The starting design is a nanobody that sits against helix and loop residues of a bacterial 7,8-dihydroneopterin aldolase. Every structure and outcome described here is a computed prediction, with no binding measured.

Target sequence: MDKILLNNMCFYGYHGVLPEETKLGQKFFIDMEIFLDLEAAGRTDDIAKSISYAEVFEIVKEVTQGEPYQLIEALAHGIAKRVLSTYNSIDSVLVRVKKPEAPVPGSYDYFGVEIVRRQNG

Starting nanobody: QVQLQESGGGLVQAGGSLRLSCAASGSISSFYFVGWYRQAPGKEREFVAAIIAGKFIYYRDSVKGRFTISRDNAKNTVYLQMNSLKPEDTAVYYCAARKGPNPDDGPYWGQGTQVTVSS

Modelled complex:
């Protein structure tokens, strides 16, 4: 299945349960893969047969910078549901939320979640 | 129900300019997609330019830098400024609009206006 990629979208947010998260905030990095048939758009070079990733970016921004969630699973779910409800031509979406600055002592690149949601699943 | 009416077509020499207008009977600010397509004799209709969600602008590669799409919400009108016209731009130009991001939200089509570019 073809897909549209939106990788490493960075937003400052207050998701979480610890005071360091809810009061100070941190950077969240969002990856998204949107699965849909892109054959007609590719053949015709017609944006009306695809989905504007610029508009999707604004949706992700709005959800990520909106009301905070306690769990990044809920943030990822909220992003996925918003995109699926907006574009009925999407088969499924993959959403990854990354917390490289999570307040957990240690050395790592990031903790995060990755979810997949289907248009009717 | 929305009606779209194109105007501004005509005959022009290669290298010349035309501005097409598309007047809408309803509020154009409420449309998700407004744009222009064209169809030359014996060819399929092809995408030319569009404004999506009121701000994201897209062009067919062959017209980038020569054509400019714009809109005036107060006049309920979409424009296509066509500069440096070439004979291959000869076609009937159609205005299109869609109320939402999904195929079931339209499109609405105008009747078309002829643009002929002489060499």

In CDR1, binder Tyr32 hydrogen-bonds to target Glu55, and Phe33 rests on target Ala48. Framework residues Tyr37 and Phe47 together cover target Asp46 and Ile47. In CDR2, Ile52 and Tyr58 also meet target Ile47, while Phe56 lies against a helix. CDR3 reaches target Thr86, Tyr87 and Asn88. All edits are to the binder, and target residues are always marked as such. The best design so far is called the incumbent.

The first variant is p.Phe56Tyr + p.Asp104His. Phe56 lies on target Ala54 and Glu55, and Asp104 in CDR3 grazes target Asn88. The pair underperforms in silico. The variant cannot be placed reliably on the target, so neither edit can be singled out.

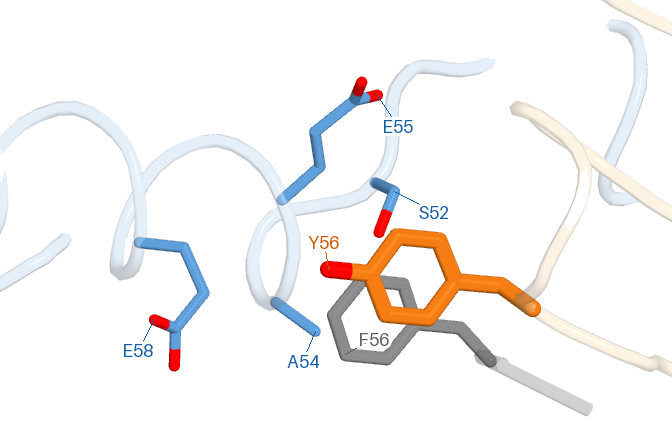
The p.Phe56Tyr edit near target Ala54 and Glu55, with the old side chain gray, the new one orange and target residues blue. Dashes in these pictures mark polar contacts in a single prediction; the text counts only contacts that most of the models share.

Next comes p.Arg98Gly + p.Pro101Ala in CDR3, where Arg98 brushes target Ala48 and Pro101 sits against target Thr86 and Tyr87. This is predicted to weaken binding. No dependable arrangement emerges; both edits allow more backbone freedom, which may loosen the loop.

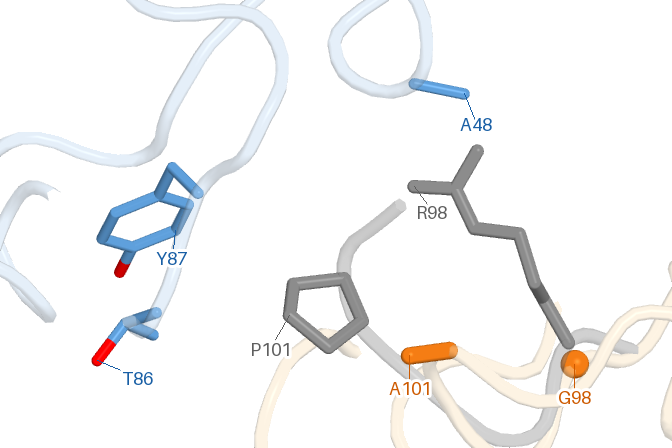
The p.Arg98Gly + p.Pro101Ala edits, overlaid on the incumbent's pose near target Ala48, Thr86 and Tyr87.

The variant p.Ile52Leu + p.Tyr58Arg + p.Pro101Leu + p.Asn102Tyr alters two loops. Ile52 and Tyr58 contact target Ile47, and Tyr58 hydrogen-bonds to target Ser52. Pro101 meets target Thr86 and Tyr87, while Asn102 bonds to the backbone of target Thr86 and Asn88. The result is a poorer predicted binder, too uncertainly positioned to reveal which change matters.

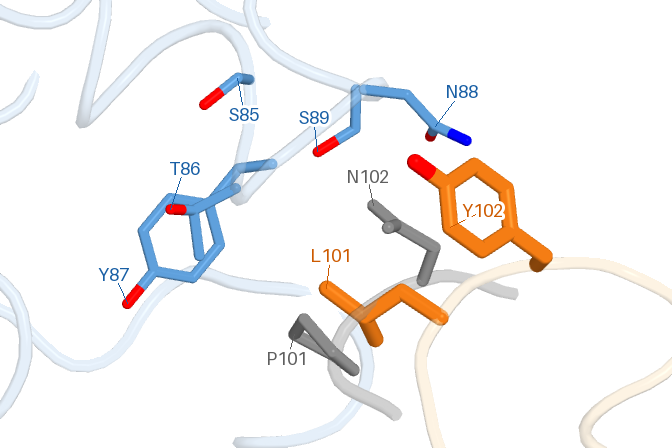
The p.Pro101Leu + p.Asn102Tyr edits, overlaid on the incumbent's pose beside target Ser85 through Ser89.

Alone, p.Asn102Asp puts a charge on the side chain that bonds to the backbone of target Thr86 and Asn88. It is predicted to bind worse, and its contacts are unresolved. Aspartate lacks the amide hydrogen-bond donor of asparagine, which may matter in this setting.

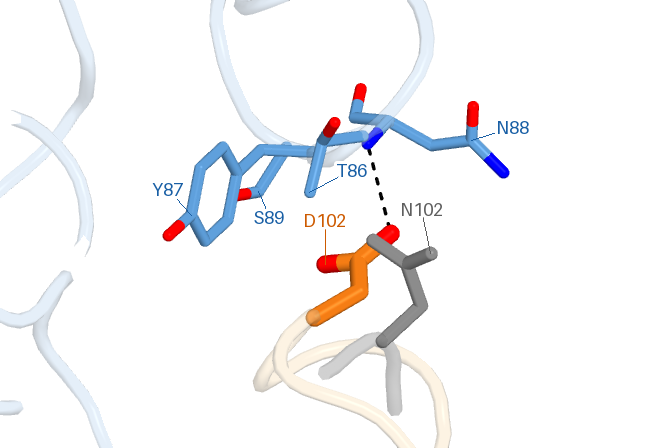
The p.Asn102Asp edit beside target Thr86 through Ser89.

With p.Phe33Trp, the CDR1 ring resting on target Ala48 grows larger. This variant underperforms in silico and has no trustworthy placement. The indole may be too bulky for the space.

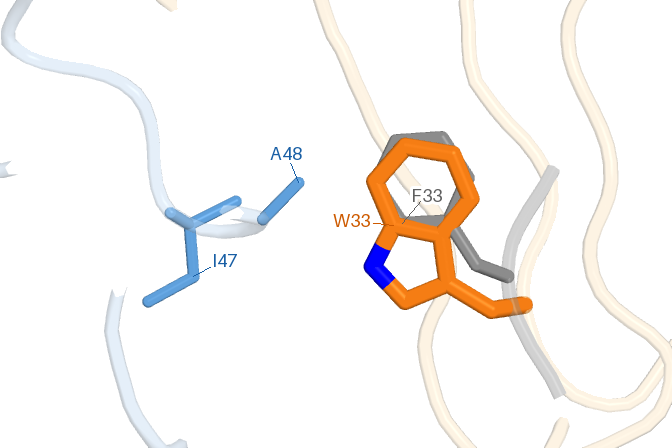
The p.Phe33Trp edit near target Ile47 and Ala48.

In p.Tyr58Phe + p.Pro101Val, the hydroxyl bonded to target Ser52 is removed, as is the proline against target Thr86 and Tyr87. Predicted binding is worse. The new geometry is uncertain, and either the missing hydroxyl or a less constrained CDR3 could be responsible.

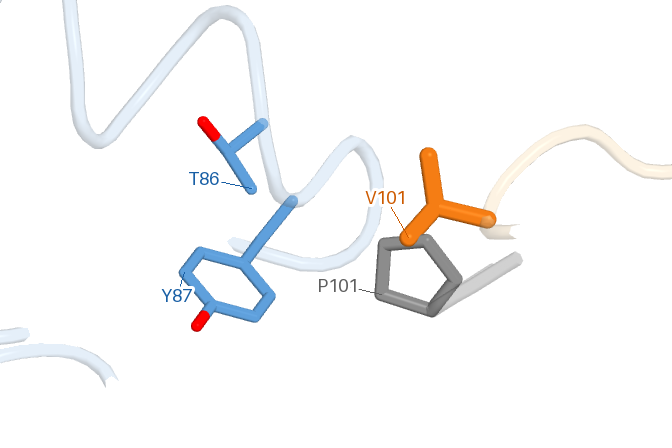
The p.Pro101Val edit, overlaid on the incumbent's pose near target Thr86 and Tyr87.

The edit p.Tyr32His replaces the CDR1 ring that touches and hydrogen-bonds to target Glu55. It outperforms the start in silico and becomes the incumbent. His32 keeps both interactions, while Phe56 gains contact with target Glu58 and Tyr58 settles against target Ser52. The smaller ring plausibly satisfies the carboxylate while letting CDR2 sit closer.

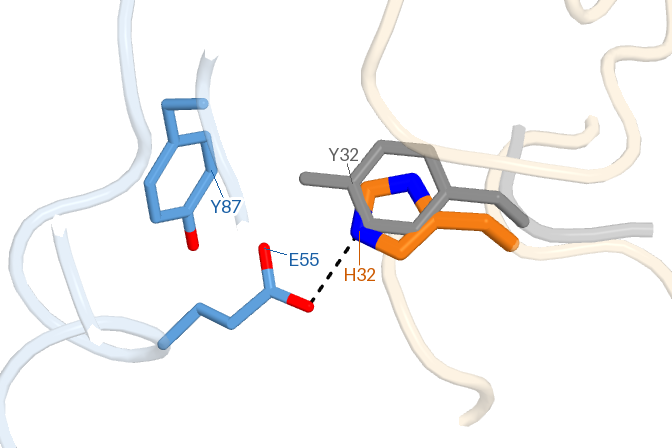
The p.Tyr32His edit with target Glu55 and Tyr87.

On this background, p.Phe56Tyr adds a hydroxyl to the ring spanning target Ala54, Glu55 and Glu58. The edit is predicted to weaken binding. Tyr56 loses target Glu58, and Tyr58 no longer packs against target Ser52, suggesting that the added hydroxyl nudges CDR2 out of its close fit.

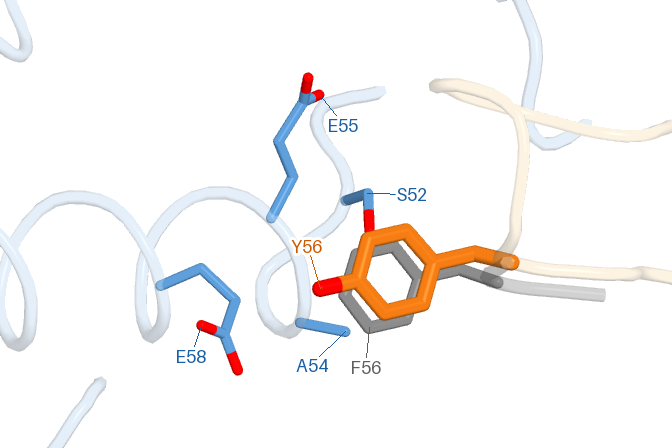
The p.Phe56Tyr edit among target Ser52, Ala54, Glu55 and Glu58.

Now p.Asn102Asp is tried alongside His32, again replacing the amide bonded to the backbone of target Thr86 and Asn88. It is a poorer predicted binder than the incumbent. Asp102 bonds instead to the backbone of target Asn88 and Ser89 and to that serine's side chain, and Pro103 gains target Lys49, Ile51 and Ser89. Losing the bond to target Thr86 and the packing of Tyr58 on target Ser52 may outweigh these gains.

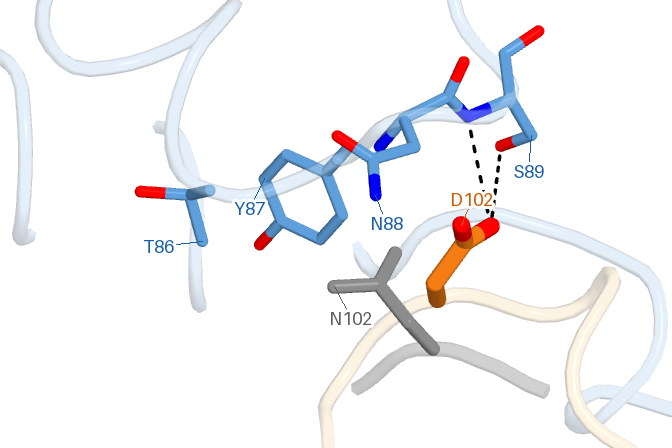
The p.Asn102Asp edit with target Thr86, Asn88 and Ser89.

The following variant is p.Ile52Leu + p.Asn102Asp + p.Asp104Asn + p.Gly106Pro. Ile52 touches target Ile47 and Asn102 bonds to target Thr86 and Asn88, whereas Asp104 and Gly106 have no lasting contact. The combination is predicted to bind better, and all four edits are carried forward. Leu52 reaches target Glu55 as well as Ile47. Asp102 and Pro103 make the new contacts just described, Asp102 also meets target Tyr87, and Asn104 touches target Ser89. Removing the charge at 104 may make a carboxylate at 102 easier to accommodate, and proline may stiffen the loop, but no single edit can take the credit.

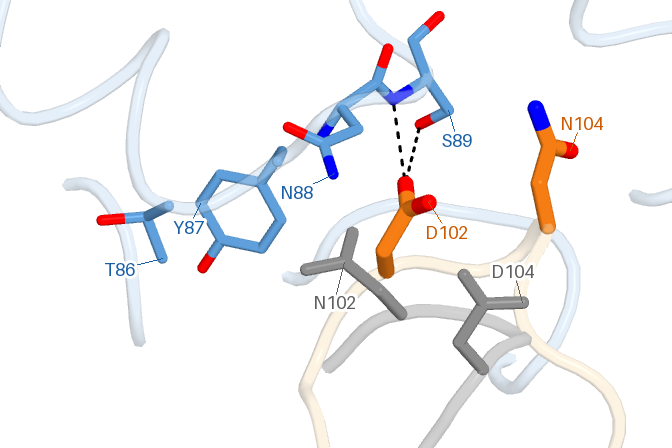
The p.Asn102Asp + p.Asp104Asn edits beside target Tyr87, Asn88 and Ser89.

In p.Lys55His + p.Phe56Tyr + p.Tyr58Gln + p.Pro103Val, the CDR2 edits replace a lysine grazing target Glu58, a ring on target Ala54 and Glu55, and a tyrosine holding target Ile47 and Ser52. Pro103 nestles among target Lys49, Ser50, Ile51 and Ser89. This is a far poorer predicted binder, with no reliable placement. Disturbing the packing of two loops at once is a possible cause.

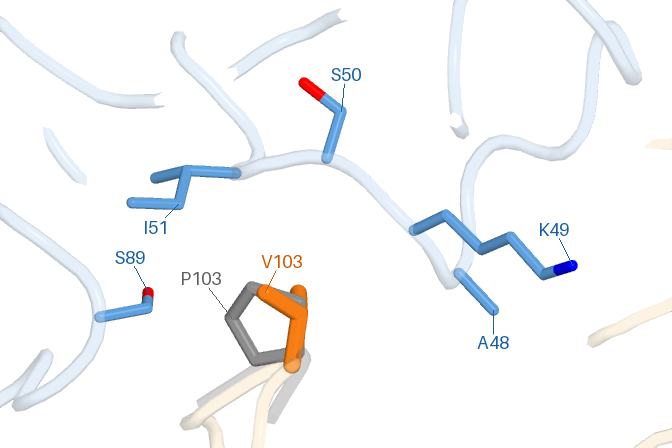
The p.Pro103Val edit among target Lys49, Ser50, Ile51 and Ser89.

The edit p.Arg98Pro removes an arginine that now hydrogen-bonds to the backbone of target Ala48. It is predicted to weaken binding greatly, leaving the complex ill-defined. Proline cannot donate that bond and may also distort the base of CDR3.

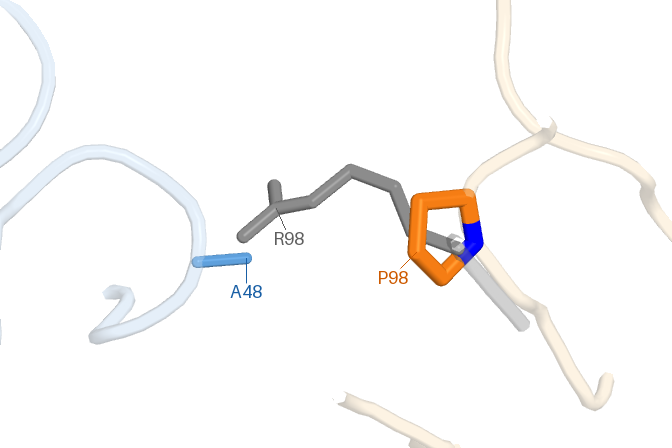
The p.Arg98Pro edit, overlaid on the incumbent's pose near target Ala48.

With p.Leu52His + p.Asn104Gln, the changes fall on the leucine against target Ile47 and Glu55 and the asparagine against target Ser89. The variant underperforms by a wide margin in silico, and its contacts cannot be read with confidence. A polar ring may suit the target's isoleucine poorly, though the longer amide could also contribute.

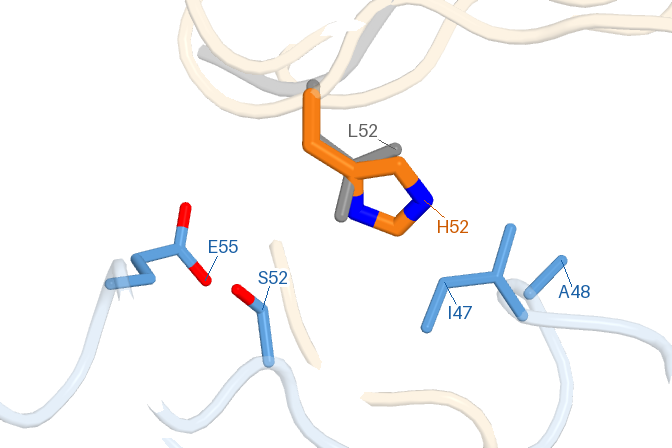
The p.Leu52His edit near target Ile47 and Glu55.

The pair p.Phe56Asn + p.Asn104Ser shrinks the residue on target Ala54 and Glu55 and the one on target Ser89. It is predicted to bind worse. Ser104 still touches target Ser89, but Asn56 makes no lasting contact, Leu52 loses target Glu55, and Tyr58 loses its bond to target Ser52. This suggests that the phenyl ring helps seat the whole of CDR2.

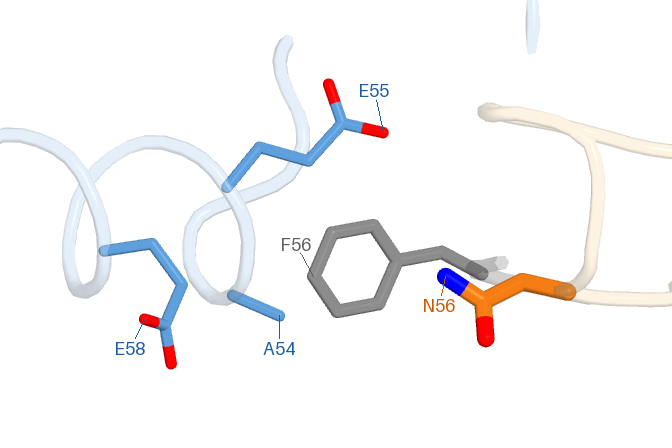
The p.Phe56Asn edit beside target Ala54, Glu55 and Glu58.

In p.Lys55Gly + p.Pro107Leu, the CDR2 lysine being replaced only skims target Glu58, and the CDR3 proline has no persistent contact. The variant is a better predicted binder and becomes the incumbent. Neither new residue engages the target steadily, and Leu52 loses target Ile47, so the contacts do not explain the gain. A change in the loops' preferred shapes is one possibility.

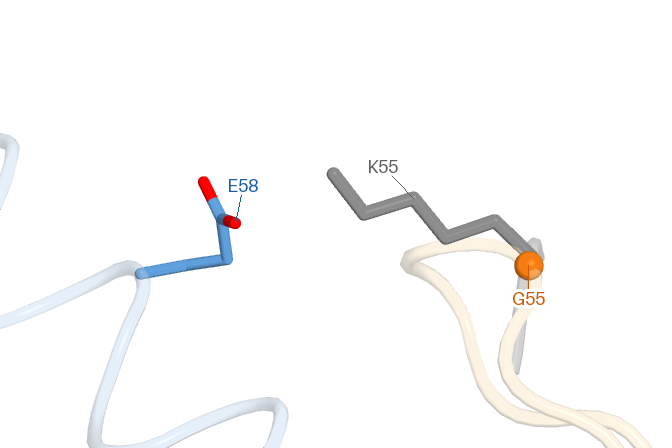
The p.Lys55Gly edit near target Glu58.

The CDR1 variant p.His32Tyr + p.Phe33Tyr changes the residues bonded to target Glu55 and resting on target Ala48, respectively. Predicted binding is far worse. Tyr33 stays on target Ala48, but Tyr32 loses the hydrogen bond and scarcely reaches target Glu55, which probably contributes to the decline.

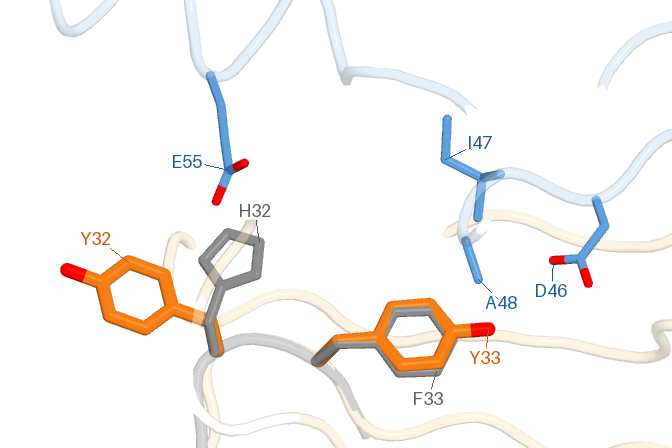
The p.His32Tyr + p.Phe33Tyr edits with target Ala48 and Glu55.

By itself, p.Phe33Tyr adds a hydroxyl to the ring on target Ala48. Predicted binding is about unchanged, and the incumbent stays. Tyr33 keeps the contact, although Asp102 loses its packing against target Ser89. The hydroxyl seems tolerated, which points to Tyr32, alone or in combination, as the previous variant's liability.

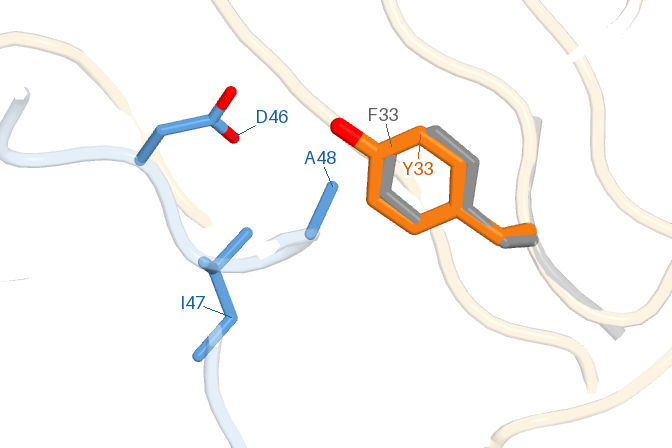
The p.Phe33Tyr edit near target Asp46, Ile47 and Ala48.

The variant p.His32Tyr + p.Val34Ile + p.Asp102Asn + p.Asn104Asp restores three starting residues and enlarges Val34, a CDR1 residue without steady target contact. His32 bonds to target Glu55, Asp102 bonds to target Asn88 and Ser89, and Asn104 touches that serine. The set underperforms heavily in silico. Tyr32 keeps its bond this time, Asp104 touches target Ser89 and Pro101 regains target Thr86, but Asn102 loses its hold on target Ser89. That loss and the bulkier ring at 32 are plausible causes that cannot be separated here.

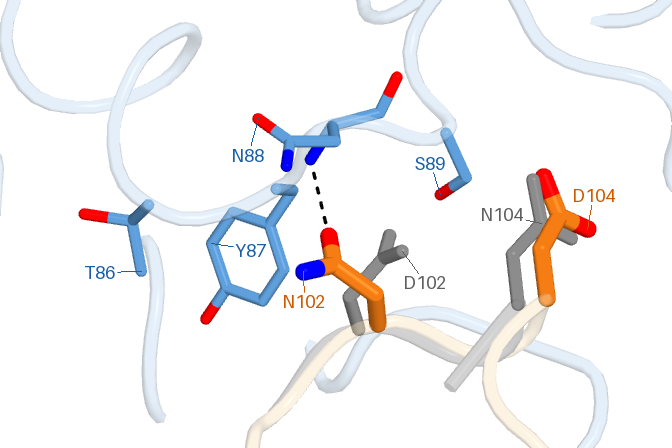
The p.Asp102Asn + p.Asn104Asp edits beside target Thr86 through Ser89.

The best design overall carries p.Tyr32His + p.Ile52Leu + p.Lys55Gly + p.Asn102Asp + p.Asp104Asn + p.Gly106Pro + p.Pro107Leu. It is predicted to bind far better than the start, with moderate confidence in the modelled interface.

Final nanobody: QVQLQESGGGLVQAGGSLRLSCAASGSISSFHFVGWYRQAPGKEREFVAAILAGGFIYYRDSVKGRFTISRDNAKNTVYLQMNSLKPEDTAVYYCAARKGPDPNDPLYWGQGTQVTVSS

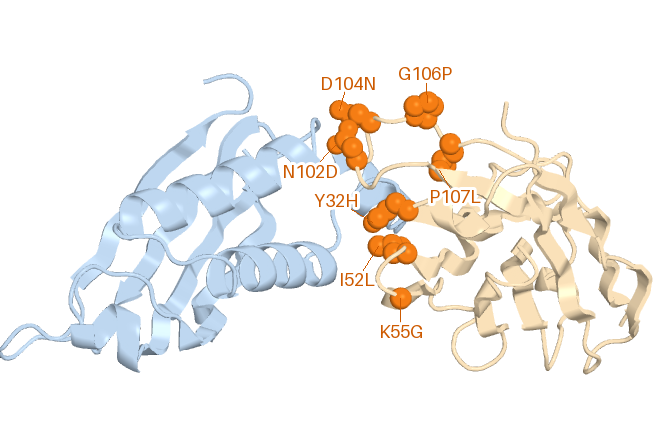
The final complex, with the target pale blue, the binder pale orange and side chains that differ from the start as orange spheres.

Along the target helix bearing Ala54, Glu55 and Glu58, the predictions favor a compact hydrogen-bonding histidine at binder position 32 and a plain phenyl ring at 56, with aliphatic Leu52 alongside. The target loop from Asp46 to Ser52 is held by the binder's aromatic Tyr37, Phe47 and Tyr58, by phenylalanine or tyrosine at 33, and by a hydrogen bond from Arg98.

Around target Tyr87, Asn88 and Ser89, the predictions favor Asp102 between Pro101 and Pro103, but only in the company of Leu52, neutral Asn104 and Pro106. Gly55 and Leu107 are favored as a pair despite making no steady contact. The changes to avoid, as modelled, are tyrosine at 32 or 56, tryptophan at 33, proline at 98, aspartate at both 102 and 104, and combinations that put polar side chains at 52 or 56 or replace Tyr58, Pro101 or Pro103.